The site on this acylphosphatase from Mycobacteroides abscessus posed a mixed chemical problem. It offered a β-strand edge with free backbone hydrogen-bonding groups, beside a sheet face where nonpolar side chains lay among charged ones. A 65-residue minibinder had to complement both.

Target sequence: MSPEVRLSAWVHGHVQGVGFRWWVRSRALELGLTGYAANTRDGRVHVVARGTQVACEQLLATLNGGETPGRVDLVVDSWHEPGEPISGFSER

Starting binder sequence: SNSYRFHAVGRLSKEEMERILEMERADVKAGRIELSGEGLSKEELEDAFIDALKEFFKDVLKAQQ

The two are predicted to dock like this:
């Protein structure tokens, strides 16, 4: 059984209304991750991803990599036990 | 296990850093950031998180000079 983790990333920048959540979803699906990317009322995006550590690190690297829609300024990430299973990867 | 990290992707002004600190304080108080640590109260964990972010921004400002 492959160990799974849950990545929580709070993304600061100009990331709402620019296709960022869809872009994150596309990358996450390519990596076999489940979870979601959610707009917050203060203009950030909260990304939650569940899967292997390697796949979650790869998603995190794309958030930090400067190739996203919009502009990412700061990412705050934390790592947790996987929690409840999530089906698919959605925009919220 | 339970850890957090900060990643500055571009340059940040002091004003942006203060705004980010305000948002992160609100998240911590609302319980939106999961924190754990042996021997620390919830309030101590929250304070430690915010202090770590302040130290990170101090380093970012120095590196951006």
């Amino acid at each position: 059984m492959s160990p799974e983790v849950r990545l929580s990333a709070w993304v600061h920048g100009h990331v709402q209304g620019v296709g960022f959540r869809w872009w994150v979803r596309s990358r996450a699906l390519e990596l076999g991750l489940t979870g979601y990317a959610a707009n917050t009322r203060d203009g950030r995006v909260h990304v939650v991803a569940r899967g292997t550590q390697v796949a979650c690190e790869q998603l995190l690297a794309t958030l930090n990599g400067g190739e996203t829609p919009g502009r990412v300024d700061l990412v705050v990430d934390s790592w947790h036990e996987p929690g409840e299973p999530i089906s698919g990867f959605s925009e919220r | 296990s339970n850890s957090y990290r900060f990643h500055a992707v571009g340059r940040l002004s002091k004003e942006e850093m203060e705004r980010i600190l305000e948002m992160e304080r609100a998240d911590v108080k609302a319980g939106r950031i999961e924190l754990s640590g042996e021997g620390l109260s919830k309030e101590e964990l929250e304070d430690a998180f915010i202090d770590a972010l302040k130290e990170f921004f101090k380093d970012v400002l120095k590196a951006q000079q």

All structures and binding effects described here were computed, and none was measured. In the starting model, binder R5 and H7 paired with the backbone of the target strand, while two binder helices covered the sheet face. Each variant carried mutations in the binder and was compared with the parent sequence, the best design up to that point.

## Variant 1: E34->Q

With E34->Q, predicted affinity fell. The loop glutamate had formed a salt bridge with target R6 and rested against target H80. Glutamine kept the H80 contact but lost the salt bridge, suggesting that the negative charge mattered here.

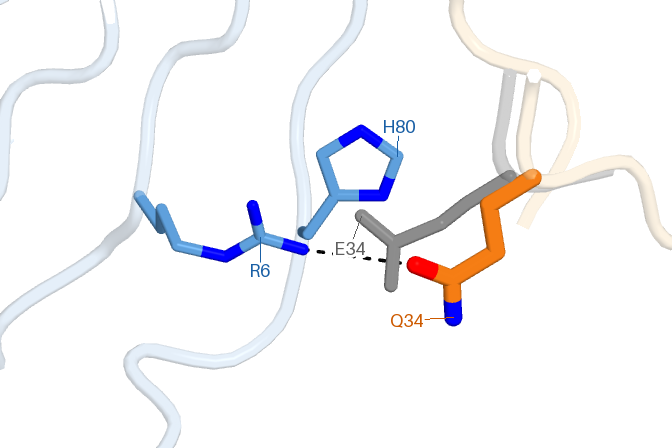
E34->Q beside target R6 and H80, with the old side chain gray, the new one orange and target residues blue. Each close-up shows one of several predicted models, with close polar atoms joined by dashes; only those that persist from model to model count as bonds in the text.

## Variant 2: M23->F and F56->Q

Together, M23->F and F56->Q were expected to hurt badly. In the parent, M23 in the first helix lay against target H12, D42 and R44, and F56 in the second covered target L74. The variant could not be placed reliably on the target, so its contacts were unknown and neither mutation could be singled out.

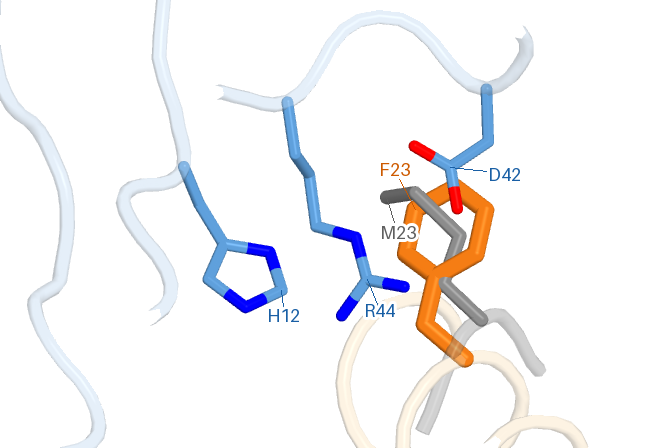
M23->F with target H12, D42 and R44.

## Variant 3: M23->H

M23->H was predicted to bind much more weakly. Histidine retained contact with target D42 but not with H12 or R44. A flexible methionine may have fitted among these side chains better than a rigid ring could.

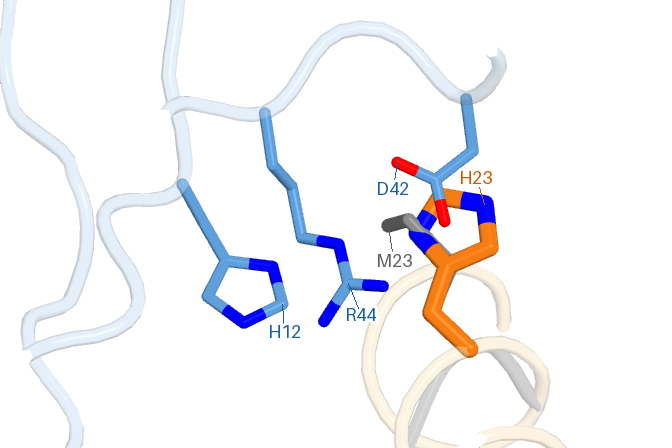
M23->H with target H12, D42 and R44.

## Variant 4: Y4->N and F56->M

Predicted affinity fell sharply with Y4->N and F56->M. Asparagine settled against target S78, which the loop tyrosine had only grazed. Methionine, however, hardly reached target L74, and binder F57 lost its contact there too. Poorer burial of L74 was a plausible cause, although the mutations were not separated.

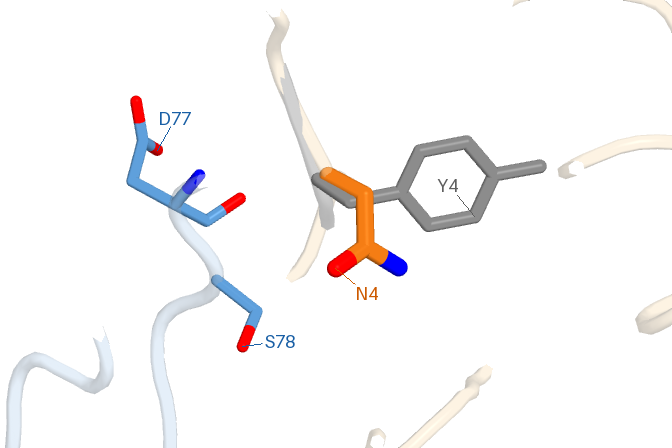
Y4->N with target D77 and S78.

## Variant 5: I33->F

I33->F left predicted affinity about the same. The loop isoleucine had only brushed target W10, whereas phenylalanine lay against both W10 and V76. Binder R32 lost its own W10 contact, which may have offset the gain.

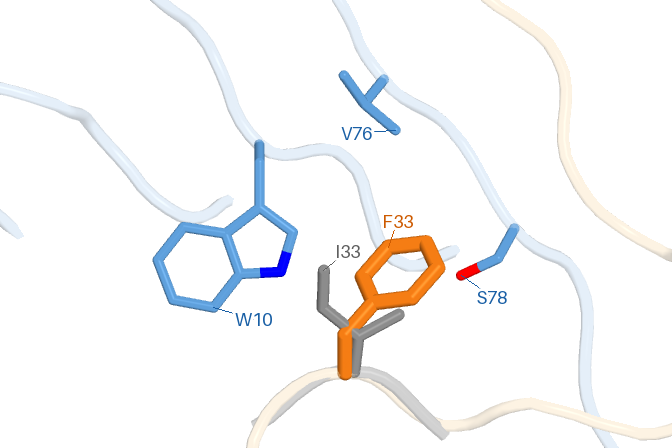
I33->F with target W10, V76 and S78.

## Variant 6: D27->E

D27->E was expected to hurt substantially. Both acids, in the first helix, formed a salt bridge with target R44 and sat near the like charge of target D42. Glutamate added packing against R44, while binder R32 lost contact with target W10. These changes did not readily explain so large an effect.

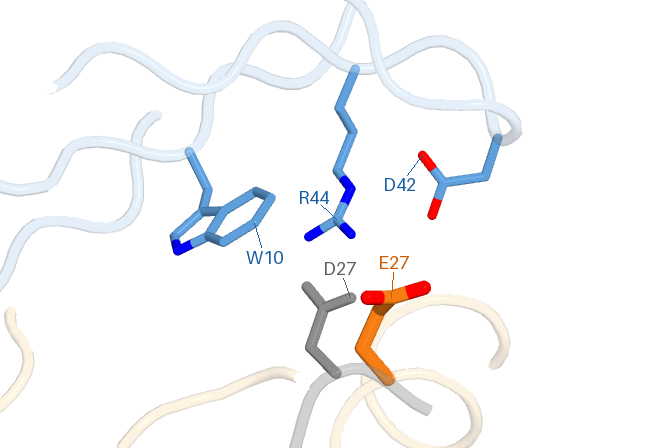
D27->E with target W10, D42 and R44.

## Variant 7: V9->F

The V9->F variant was predicted to bind more weakly. The loop valine had touched target N64, V72 and D73 and made a backbone hydrogen bond to D73. Phenylalanine kept these and also reached target L74 and V75, but binder F57 came away from L74. The bulky ring may have disturbed neighboring packing.

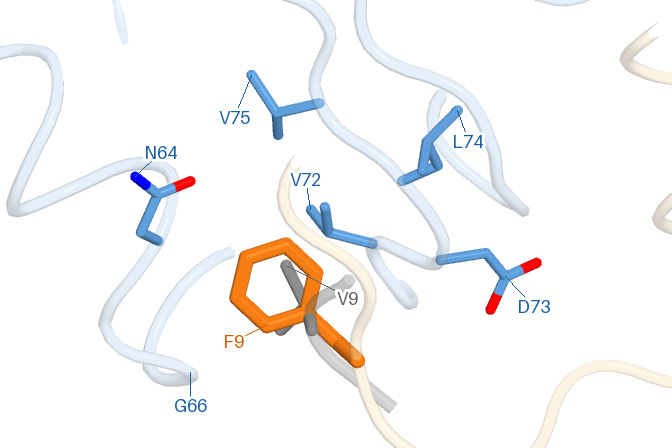
V9->F with target N64, V72, D73, L74 and V75.

## Variant 8: S3->N and V9->N

Predicted affinity rose with S3->N and V9->N. In the N-terminal loop, N3 kept serine's backbone pairing with target W79 and added hydrogen bonds to the W79 backbone and to target H80. N9 preserved valine's contacts and hydrogen-bonded to target N64, although binder H7 lost its bond to target D77. The amides appeared to suit the polar ends of the strand pairing, but their separate contributions were unknown. This variant became the parent sequence.

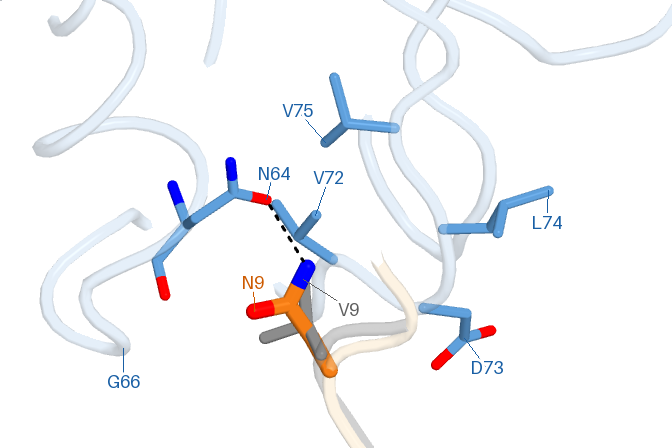
V9->N with target N64, V72, D73, L74 and V75.

## Variant 9: S36->E

S36->E made no appreciable difference to predicted binding. The loop serine had no persistent target contact, and glutamate only skimmed target H80.

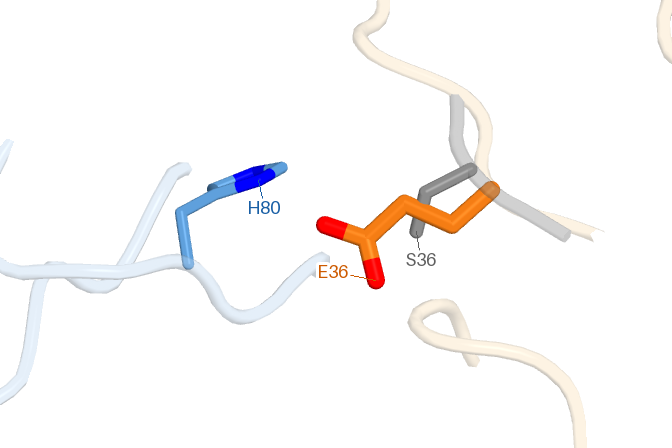
S36->E with target H80.

## Variant 10: A8->I and N9->K

The combination of A8->I and N9->K was expected to hurt. Like alanine, isoleucine in the binder's strand made only marginal contact with target D73 and L74. Lysine kept the packing and backbone bond at position 9, but lost the hydrogen bond to target N64 and formed no salt bridge with D73. Either mutation could have been responsible.

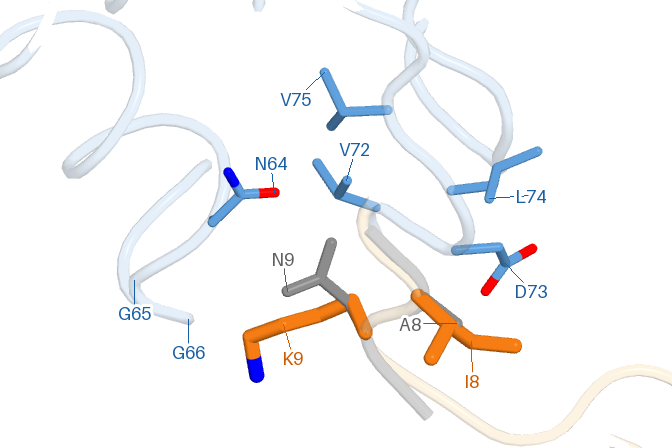
N9->K and A8->I with target N64, V72, D73, L74 and V75.

## Variant 11: I33->L

I33->L was predicted to bind more tightly. In this parent, isoleucine already lay against target W10, and leucine did the same. Elsewhere, binder L12 regained contact with target D73 and binder E24 with target H12, while binder R32 came near the like charge of target R44. Moving the side-chain branch may have eased the overall fit, though the contacts gave no clear cause. The mutation was carried forward.

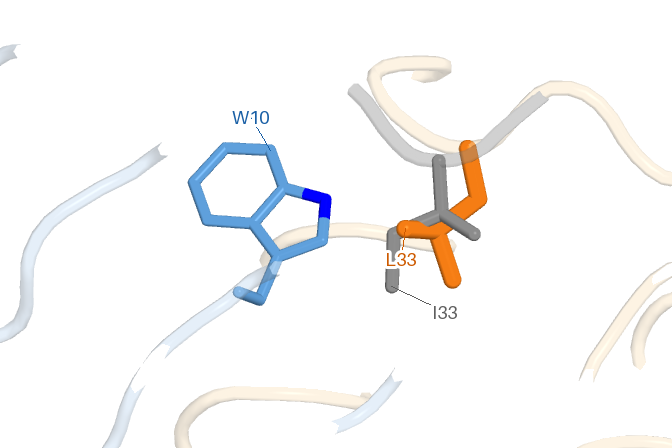
I33->L with target W10.

## Variant 12: D51->N

Predicted affinity was essentially unchanged by D51->N. Neither residue, in the second helix, made lasting contact with the target, consistent with the charge there mattering little.

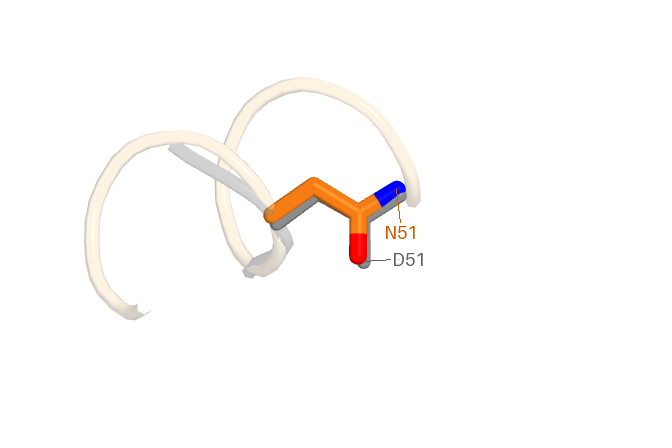
D51->N, with no target residue near enough to be drawn.

## Variant 13: E24->M

E24->M was expected to help. The glutamate, in the first helix, had packed against and hydrogen-bonded to target H12 and formed a salt bridge with target R44. Methionine gave up the polar bonds but lay against H12 and reached target V76, as binder Y4 now did too. Nonpolar burial apparently outweighed those bonds and the loss of binder N3's bonds to target W79. The variant became the new parent sequence.

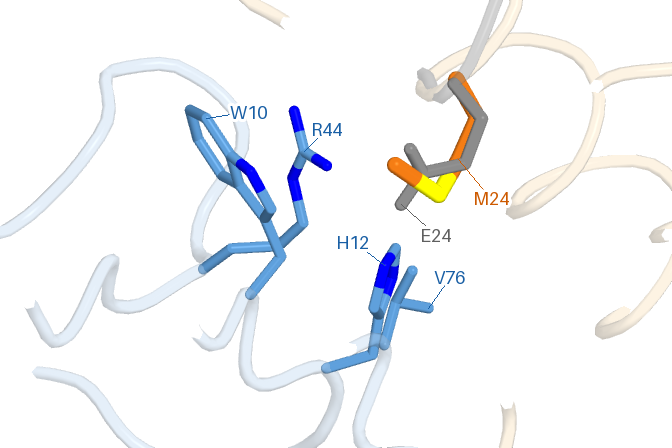
E24->M with target W10, H12, R44 and V76.

## Variant 14: L12->Y and I20->S

L12->Y with I20->S had little net effect on predicted affinity. In the first helix, serine kept isoleucine's contact with target H12 and added a hydrogen bond to it, but no longer reached target L74. The loop tyrosine covered target L74 and D73, where leucine had only grazed D73, so one mutation may have compensated for the other.

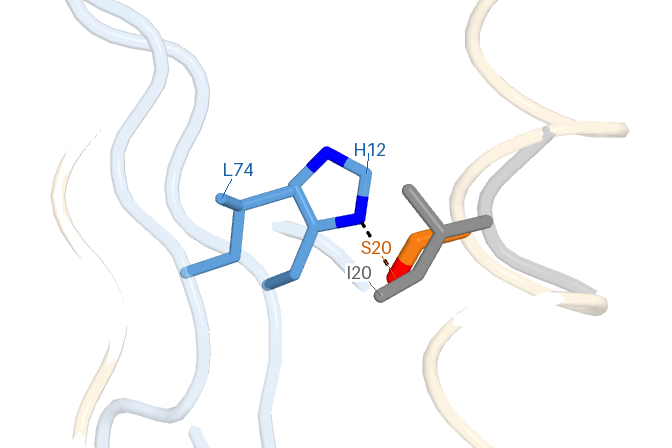
I20->S with target H12 and L74.

## Variant 15: F6->Y

For F6->Y, predicted affinity fell. Both rings projected from the binder's strand onto target V76, so the contacts did not explain the difference. The hydroxyl gained no hydrogen bond to the target and may have been costly to bury.

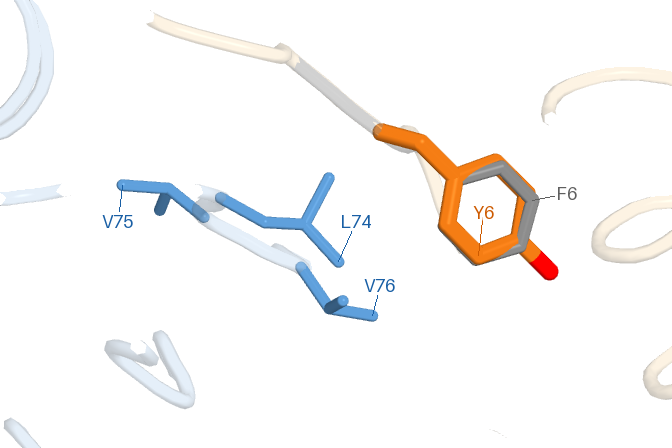
F6->Y with target L74, V75 and V76.

## Variant 16: H7->K

The H7->K variant was predicted to bind about as well as its parent. Lysine retained both the contact with target N64 and the backbone hydrogen bond to target V75, suggesting that this strand position did not require a ring.

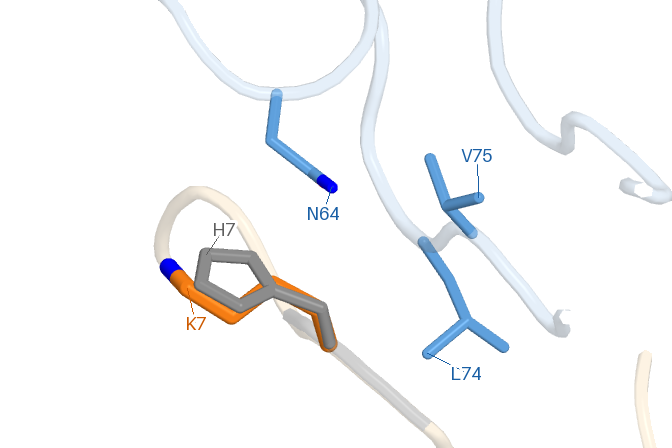
H7->K with target N64, L74 and V75.

## Variant 17: N9->L

N9->L was expected neither to help nor to hurt. Leucine lost the hydrogen bond to target N64 and the packing against target D73, but still touched N64 and V72 and kept the backbone bond to D73. Binder N3 regained its bonds to target W79. The N64 hydrogen bond therefore seemed dispensable.

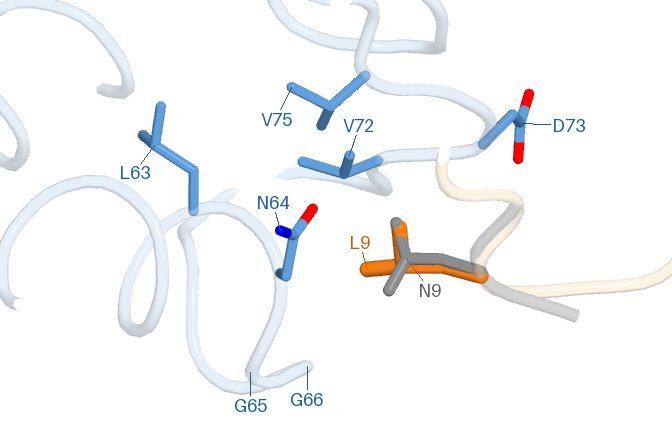
N9->L with target L63, N64, V72, D73 and V75.

## Final design and site preferences

The best design was variant 13, carrying S3->N, V9->N, E24->M and I33->L. It was predicted to bind far more tightly than the starting binder, and its interface was modelled with confidence.

Final binder sequence: SNNYRFHANGRLSKEEMERILEMMRADVKAGRLELSGEGLSKEELEDAFIDALKEFFKDVLKAQQ

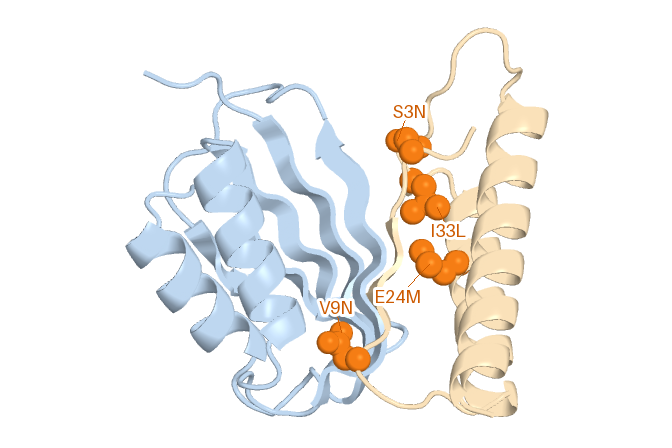
The final complex, with the target pale blue, the binder pale orange and side chains that differ from the start as orange spheres.

The predictions favored a binder that paired with the target's strand edge, joining binder positions 5, 7 and 9 to the backbone of target D77, V75 and D73. Position 7 accepted histidine or lysine, and position 9 suited a medium-sized residue such as asparagine or leucine. On the sheet face, they favored nonpolar cover: binder F6, M24 and F49 on target V76, binder I20, F56 and F57 on target L74, and binder L33 on target W10. Around this core, the preferred design held a flexible methionine at position 23 against target D42 and R44, aspartate at 27 beside target R44, and glutamate at 34 beside target R6. Binder R5, never varied, formed salt bridges with target E57 and D77.

The predictions disfavored a hydroxyl on F6, phenylalanine at 9, histidine at 23, a longer acid at 27 and loss of the charge at 34. Replacing F56 also looked risky, though it was only tried alongside other mutations. Extra contacts alone did not ensure tighter predicted binding, and the mutations at positions 36 and 51, outside the interface, changed little.